# Side-chain substitutions in a nanobody designed against uroporphyrinogen decarboxylase

## The starting interface

The target was uroporphyrinogen decarboxylase (URO-D) from Sporobacter termitidis, and the binder was a 123-residue nanobody. All structures and changes in binding reported here were predicted, and none was measured. Residues are numbered sequentially along each chain, without an antibody numbering scheme.

Target sequence: MLEDQLEYEDEIAAVCDMFADQQIQALQYFQYAPLPVKRVFFPLHKGMDGFISPKQYEKLYWKPLKKVMLALIDMGVTPFIYTEGRYETRLEQLADVPKGKVLYHFETVDMKEAKRILGNVACISGNLPIALMEFGKKAQVVAYCKYLIDTCAPGGGYIFDFSGSLENTKQENLDAMFDTLDTYK

Starting design: QVQLVESGGGLAKPGGSLRLSCVATGTLYRILFRGWYRQAPGKDRELVAEIIGVNVILYADSVKGRFTISRDDAKNAVYLQMSDLKSEDTAVYYCNILFQGNPRHPSKWENYWGQGTRVTVSS

In silico complex, binder last:
């Protein structure tokens, strides 16, 4: 068993579980919102590859996150999970959710791998680099857009999106992106 | 802080092969571009091949089918396998990486160039 390593990991896991319970309790305030809540965005920090081990991620990060996600799903709310950084080692764990109930947005992930592992379970989204829109050339934008369409669109369950919030772009890159989305199969 | 060291250049015959290596010293957080440019005498520097993000690859038309770019993330390295070399491939080849070095400054992108490695294809 791998559970005999560090006593503080168990205590940290218990604290993370308590925070998950607090978040779930706060979700009850959705019943007082002026409009029905249908989607909740979770920006994930410090869960990326290399920050914590896959074992630590499962115990400290994924278990409490999944608890909150399942509570949302039970309320009829779709969790929109925004990941940060590289996430390839987490993909198998992300697949352990009810089919068709979750969207995962990716920043710096191999989208072919994300599609392979998650495509039958969840909607995936991302990951046109926002830096490419600001610093790249038209041809680089077109190449990336075609890659995303070819890789992620087959079979459905993909939403084209940037790697993050687009703040700056060259107009020609924005035009090239939309032209590619309109004309490329 | 970050340095790019190219190697693998030299003299080749037409139809020959060379493999260029570029190793980055330092910490790279997110990489937007990594790849190779070249500059022939009297000409402007031009793109040869690059990896955009994780695995999207773009080649110059003049090298498609002859050159292959690859990487080794454990070594912070990017490679250019050049095959079927032609006299017009004679140039100084430069490694280029555009990246974020600090996760606490996600809007700051750094553009680094290697010193160059010479490739000469003698007809």
């Amino acid at each position: 068993m791998l559970e005999d390593q560090l006593e503080y990991e168990d205590e940290i896991a218990a604290v993370c579980d308590m925070f998950a319970d607090q978040q779930i309790q706060a979700l009850q305030y959705f019943q007082y919102a002026p409009l029905p809540v249908k989607r909740v965005f979770f920006p994930l920090h410090k869960g990326m590859d290399g920050f914590i081990s896959p074992k630590q991620y499962e115990k400290l990060y994924w278990k409490p996150l999944k608890k909150v996600m399942l509570a949302l799903i039970d309320m009829g709310v779709t969790p929109f999970i925004y990941t940060e950084g590289r996430y390839e080692t987490r993909l198998e764990q992300l697949a352990d959710v009810p089919k068709g109930k979750v969207l995962y947005h990716f920043e710096t992930v191999d989208m072919k791998e994300a599609k392979r592992i998650l495509g039958n379970v969840a909607c995936i989204s991302g990951n046109l680099p926002i830096a490419l829109m600001e610093f790249g050339k038209k041809a680089q934008v077109v190449a990336y857009c075609k890659y995303l369409i070819d890789t992620c669109a087959p079979g459905g369950g993909y939403i084209f999106d940037f790697s993050g919030s687009l703040e700056n772009t060259k107009q020609e890159n924005l035009d090239a992106m939309f032209d590619t989305l309109d004309t490329y199969k | 802080q970050v340095q790019l060291v190219e190697s693998g250049g030299g003299l080749a015959k037409p139809g020959g092969s060379l493999r260029l290596s570029c190793v980055a010293t330092g910490t790279l957080y997110r990489i937007l571009f990594r790849g190779w440019y070249r500059q022939a005498p009297g000409k402007d520097r031009e793109l040869v091949a690059e990896i955009i993000g994780v695995n999207v690859i773009l080649y110059a038309d003049s090298v498609k089918g002859r050159f292959t770019i690859s990487r080794d993330d454990a070594k912070n390295a990017v490679y250019l396998q050049m095959s079927d070399l032609k006299s017009e491939d004679t140039a100084v080849y430069y490694c280029n990486i555009l990246f974020q070095g600090n996760p606490r400054h996600p809007s700051k992108w750094e553009n680094y160039w290697g010193q160059g490695t010479r490739v000469t294809v003698s007809s």

The nanobody sat across a helical face of the target and its neighboring loops. In CDR1, binder L32 packed against target P129, A131 and L132, and binder F33 against L132 and Q140. Binder Y29 lay on target M48, while binder R30 formed salt bridges with E84 and E107. From CDR3, W109 covered target A131 and F135.

In CDR2, binder E50 hydrogen-bonded to target Q140, which was also contacted by binder I52 and L58. I52 reached target L132 and Y144 as well, and binder V56 rested on Y144 and Y147. Toward the loops, binder V54 met target R86 and D110, and binder N55 hydrogen-bonded to D110 and Y147. The framework residue R71 lay near the like-charged target R86.

Each variant carried substitutions in the binder and was compared with the baseline, meaning the best design up to that point.

## CDR1 and CDR2 on the helical face

For L32->W + N55->M, the predicted change in binding was a large decrease. The variant could not be placed reliably on the target, so its contacts were unknown. Tryptophan may have been too bulky for the site that leucine filled among target P129, A131 and L132, and methionine could not reproduce the hydrogen bonds of N55. This pair did not separate the two effects.

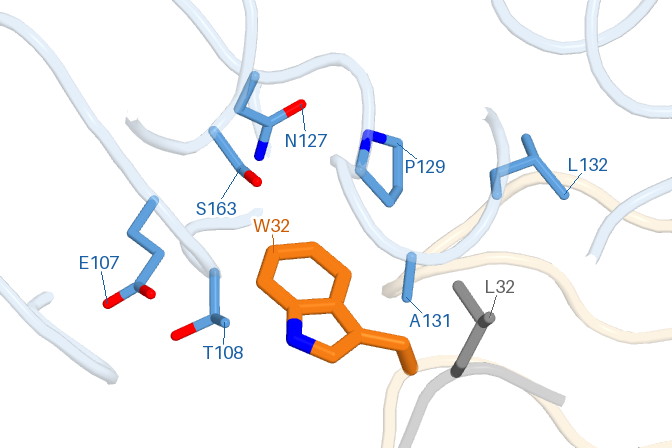
L32->W near target P129, A131 and L132, with the old side chain in gray, the new one in orange and target residues in blue. Each close-up shows one of several predicted models, with close polar atoms joined by dashes; the text counts only contacts that most of the models share.

When F33->W + V56->I was applied, contact with the target was predicted to strengthen. W33 kept the contacts with target L132 and Q140 and extended to F135 and G136, while I56 added A143 to Y144 and Y147. Binder L98 also came to rest on target F135, although N55 lost its hydrogen bond to target D110. Both larger side chains plausibly buried more nonpolar surface, but neither could be credited alone. The variant became the baseline.

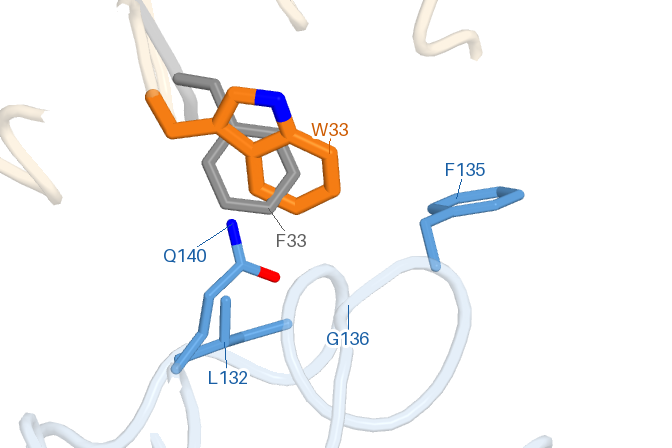
F33->W with target L132, F135, G136 and Q140.

Placed in this baseline, E50->H appeared strongly unfavorable to predicted binding. No dependable binding mode emerged. Glutamate had packed against target Q140 and hydrogen-bonded to it, an interaction well suited to a carboxylate facing an amide. Histidine is shorter and largely uncharged, and probably could not offer the same geometry.

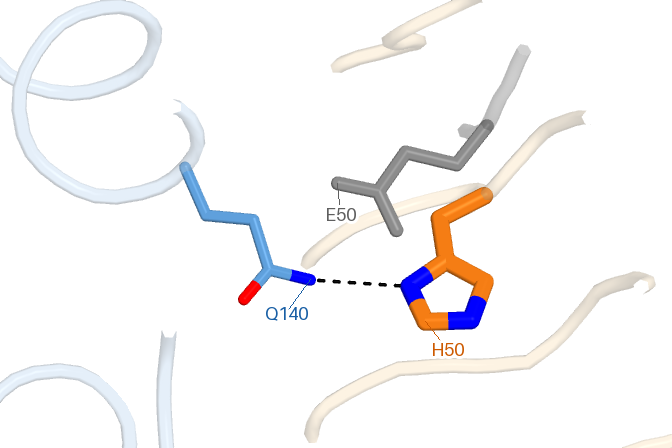
E50->H beside target Q140.

Once I52->R + I56->T was introduced, the modelled interaction weakened greatly. The arrangement of the complex became uncertain. The two isoleucines had flanked target Y144, with I52 also on L132 and Q140, and I56 on A143 and Y147. Placing a charge and a hydroxyl on this mostly nonpolar surface may have been costly, since both would have to shed water.

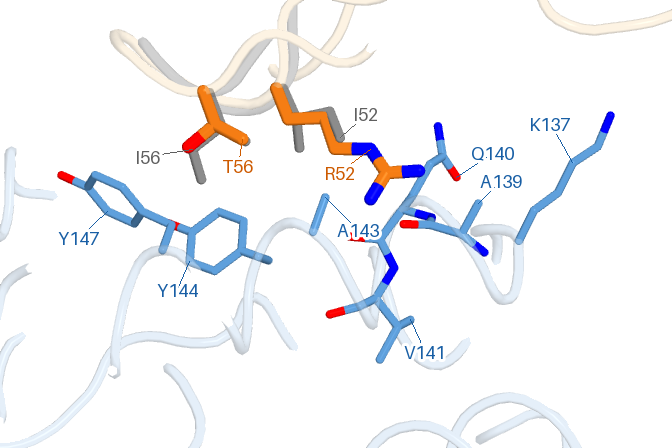
I52->R + I56->T laid onto the earlier design's pose, with target residues including Q140, A143, Y144 and Y147.

With L32->Y + W109->Y adopted, the binder was expected to hold the target far more loosely. Its position could not be established. The original residues had both packed on target A131, with L32 also covering P129 and L132, and W109 covering F135. Tyrosine added bulk and polarity at the first position and reduced the ring surface at the second, and either could have disturbed this hydrophobic patch.

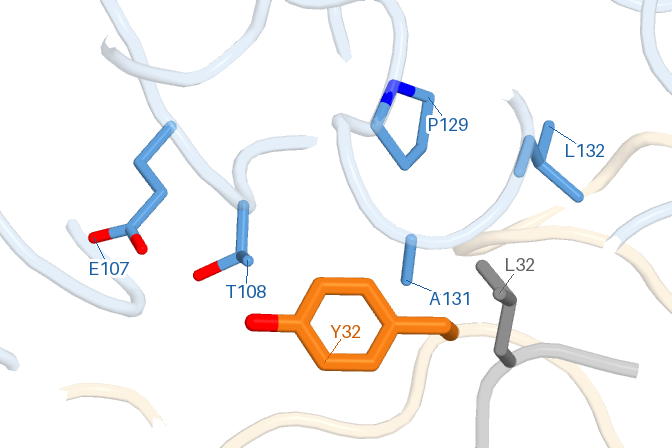
L32->Y with target E107, T108, P129, A131 and L132.

## The loop contacts and the surroundings of Q140

Owing to V54->P + E110->D, the complex was predicted to strengthen. P54 packed on target D110 just as valine had, and the binder's own residue 110, in CDR3, made no lasting contact as either glutamate or aspartate. The contacts therefore did not explain the gain. Proline may have stiffened CDR2 in a suitable shape, but its effect was not isolated. Both substitutions were carried forward.

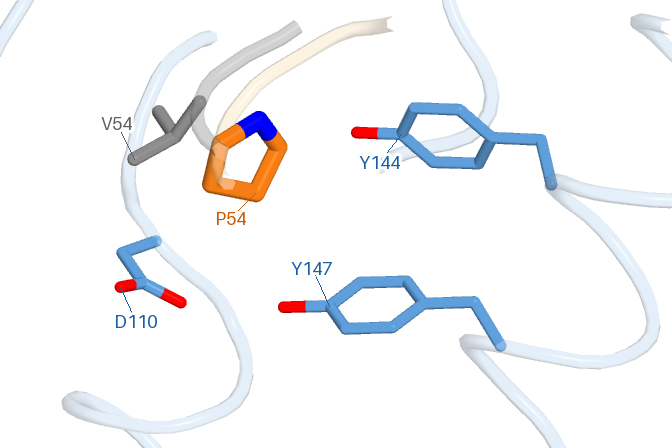
V54->P with target D110, Y144 and Y147.

For W33->S + L58->V, the computed change in binding was negligible. Serine gave up the broad packing of tryptophan but hydrogen-bonded to target Q140. Valine only grazed target A143, whereas leucine had covered A139, Q140 and A143, and binder I56 also lost A143. Meanwhile, binder Y37 met target K137, and N55 regained its bond to target D110. These new interactions may have offset the lost packing, which suggested that a large ring at position 33 was not indispensable. The baseline was retained.

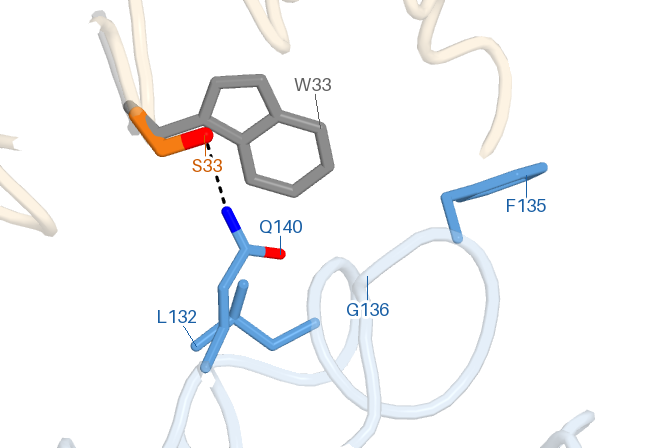
W33->S with target L132, F135, G136 and Q140.

When Y29->F was applied, predicted binding persisted essentially unchanged. In the baseline, Y29 had packed on target R86, whereas phenylalanine kept no consistent contact. Binder R30 also lost a hydrogen bond to target T108. Both interactions thus seemed to contribute little, and the substitution was not kept.

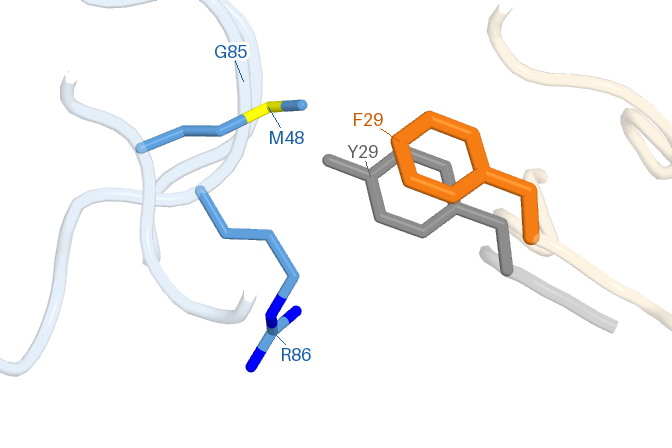
Y29->F near target M48, G85 and R86.

Y29->R + I52->N, placed in the same baseline, appeared highly unfavorable to modelled binding. No trustworthy complex was obtained. Arginine brought a positive charge to a position that had touched target R86, and asparagine replaced the hydrocarbon lying against target L132, Q140 and Y144 with a short polar group. Charge repulsion and lost packing were both plausible causes.

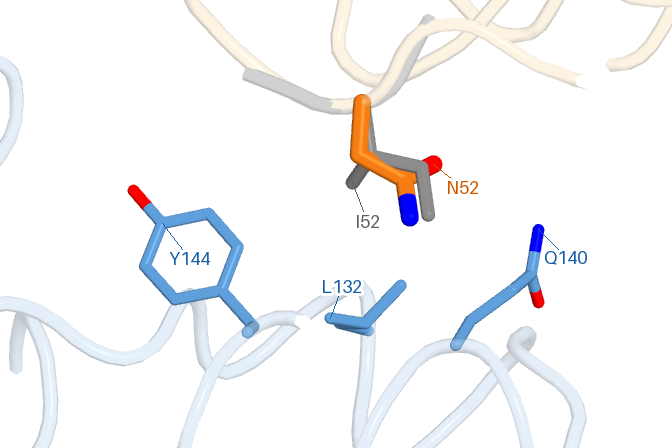
I52->N with target L132, Q140 and Y144.

Once G53->D was introduced, the predicted interaction strengthened. Glycine had made no persistent contact, and aspartate lightly touched target R86 and Y144. The neighboring binder P54 gained packing on Y144, while the bond from binder R30 to target T108 was lost. A negative charge near R86 may have helped, although no salt bridge was seen, or the substitution may have settled CDR2 against the helix. This variant became the baseline.

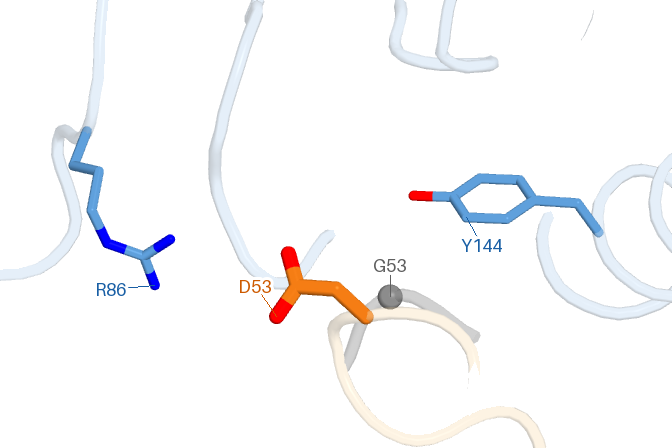
G53->D with target R86 and Y144.

## The P129 patch and the helix bearing Y144

With L32->M + I56->P adopted, the binder was predicted to bind more loosely. Methionine kept target P129 but lost A131 and L132. P56 contacted target A143, Y144 and Y147 as isoleucine had, yet binder P54 lost both tyrosines. New packing by binder I52 on L132, N55 on Y147 and L58 on A139 apparently did not compensate. Methionine may have filled its site less well, and a second proline may have distorted CDR2.

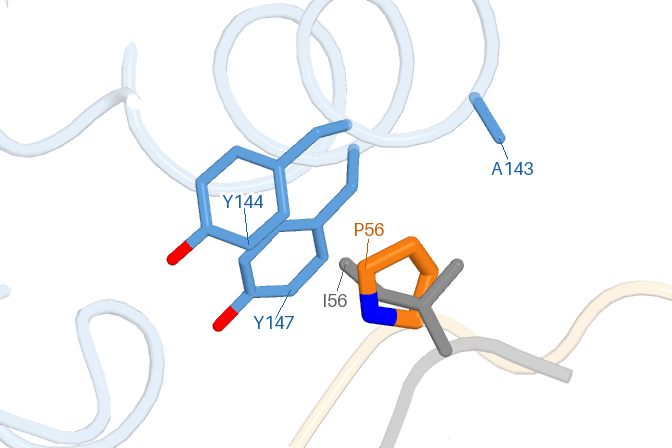
I56->P with target A143, Y144 and Y147.

Owing to I52->Q + L58->I, the modelled complex weakened. Glutamine stayed against target Q140 and hydrogen-bonded to its backbone, but lost Y144, as did binder P54. I58 retained the contacts of leucine with target Q140 and A143, which made position 52 the likelier cause. The new hydrogen bond seemed a poor exchange for nonpolar packing on the tyrosine ring.

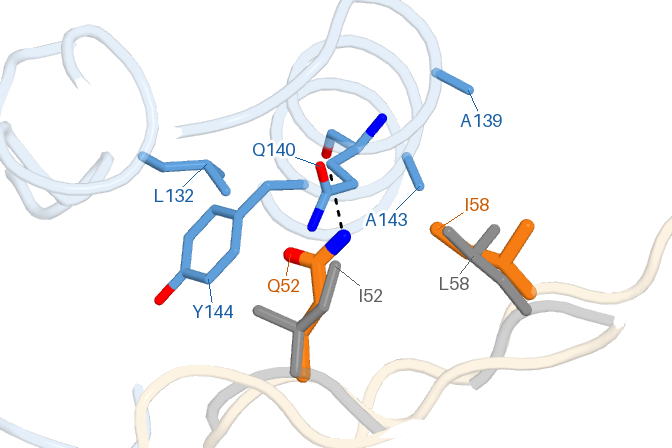
I52->Q + L58->I with target L132, A139, Q140, A143 and Y144.

For L32->Y alone, the predicted change in binding was a steep decrease. The nanobody had no well-defined position on the target. This substitution was therefore damaging without the accompanying W109->Y tested earlier. A rigid, hydroxyl-bearing ring probably could not fit where the branched leucine met target P129, A131 and L132.

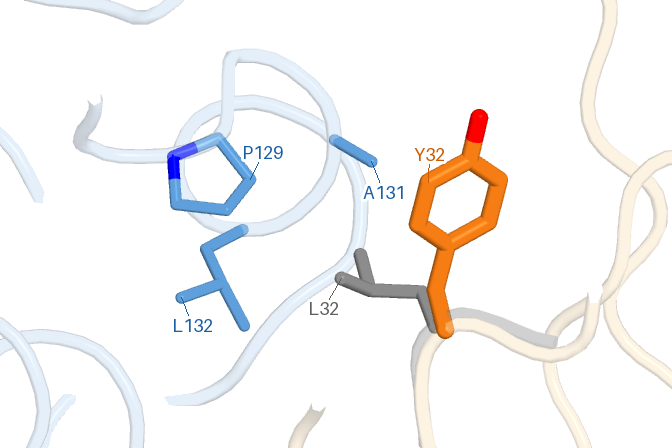
L32->Y with target P129, A131 and L132.

When L32->W was applied alone, contact with the target was expected to weaken sharply. Here the contacts could be read: tryptophan packed on target T108 and P129 and no longer reached A131 or L132. Binder Y29 gained a hydrogen bond to the backbone of target R86, with no evident rescue. The large ring appeared to have been displaced toward the loop, away from the helical surface that leucine had covered.

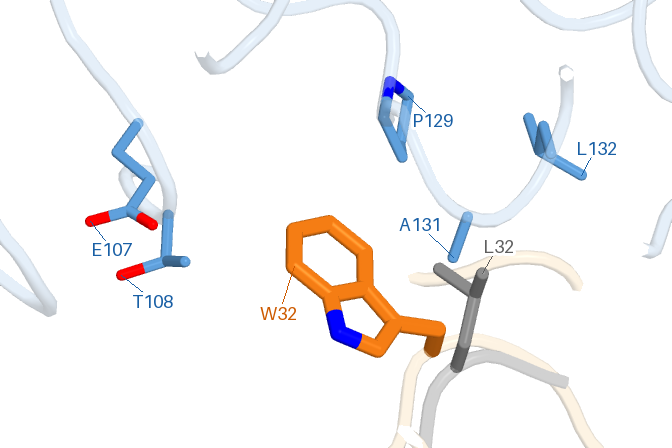
L32->W with target E107, T108, P129, A131 and L132.

In the same baseline, W33->Y + P54->R appeared unfavorable to predicted binding. Tyrosine kept target L132 and Q140 but lost F135 and G136. Arginine still packed on target D110 and added a salt bridge to E88 and a hydrogen bond to the T108 backbone, but it left Y144 and Y147 and approached the like-charged R86. Binder D53 and N55 gained hydrogen bonds to target Y144 and D110, respectively, while binder L58 lost Q140. Lost packing and repulsion may together have outweighed the added polar contacts.

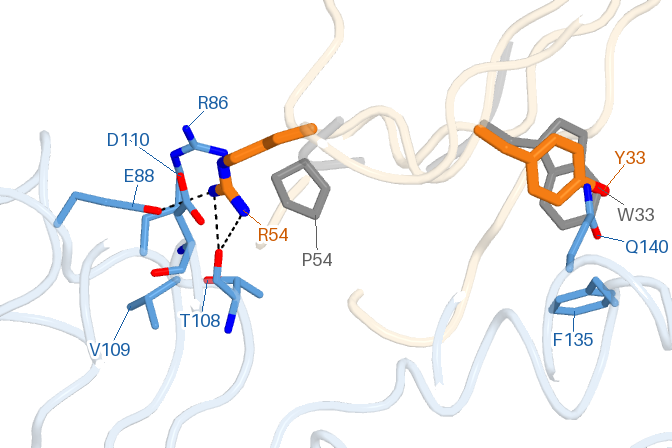
W33->Y + P54->R with target residues including R86, E88, T108, D110, F135 and Q140.

Once L32->F + L58->E was introduced, the computed interaction weakened severely. The binding mode was left unresolved. Phenylalanine put another ring into the site at target P129, A131 and L132, and glutamate put a charge where leucine had packed on Q140 and A143. The result agreed with those for the other aromatic residues at position 32, although glutamate could also have contributed.

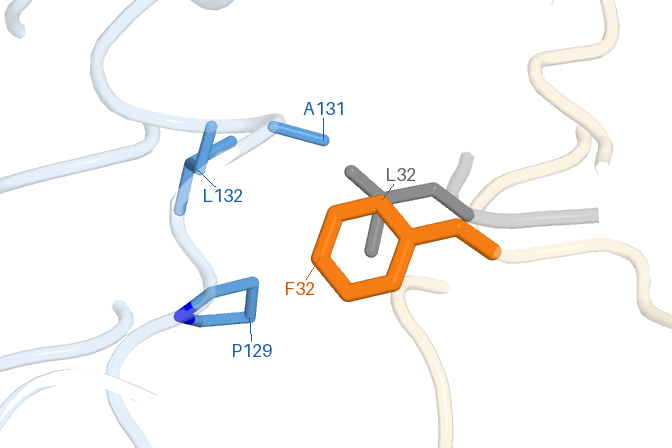
L32->F with target P129, A131 and L132.

## The final interface

The best design was the baseline reached with G53->D. It differed from the start by F33->W + G53->D + V54->P + V56->I + E110->D. Its predicted binding was far better than that of the starting design, and its interface was modelled with confidence.

Final design: QVQLVESGGGLAKPGGSLRLSCVATGTLYRILWRGWYRQAPGKDRELVAEIIDPNIILYADSVKGRFTISRDDAKNAVYLQMSDLKSEDTAVYYCNILFQGNPRHPSKWDNYWGQGTRVTVSS

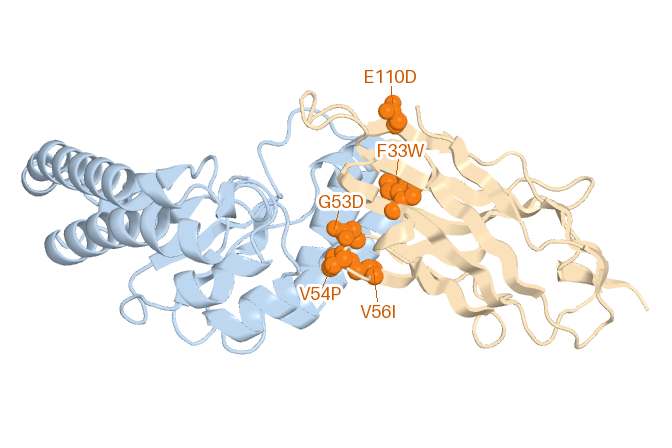
The whole final complex, with the target in pale blue, the binder in pale orange and the side chains that differ from the start as orange spheres.

Overall, the predictions favored close nonpolar packing on the target's helices, together with binder E50 as a hydrogen-bonding partner for target Q140. The clearest preference was for leucine at binder position 32, against target P129, A131 and L132. Binder W33, L98 and W109 covered target F135, although serine at position 33 was tolerated alongside V58. Along target Q140, A143, Y144 and Y147, the favored set was binder I52, P54, I56 and L58, with the acidic D53 near target R86. Position 29 accepted either tyrosine or phenylalanine.

The predictions argued against aromatic residues at position 32 and histidine at position 50. Less directly, because the evidence came from paired substitutions, they disfavored polar or charged residues at 52, 56 and 58, proline at 56, and added positive charge near target R86. Extra hydrogen bonds or salt bridges never produced a predicted gain when they came at the expense of packing on the helical face.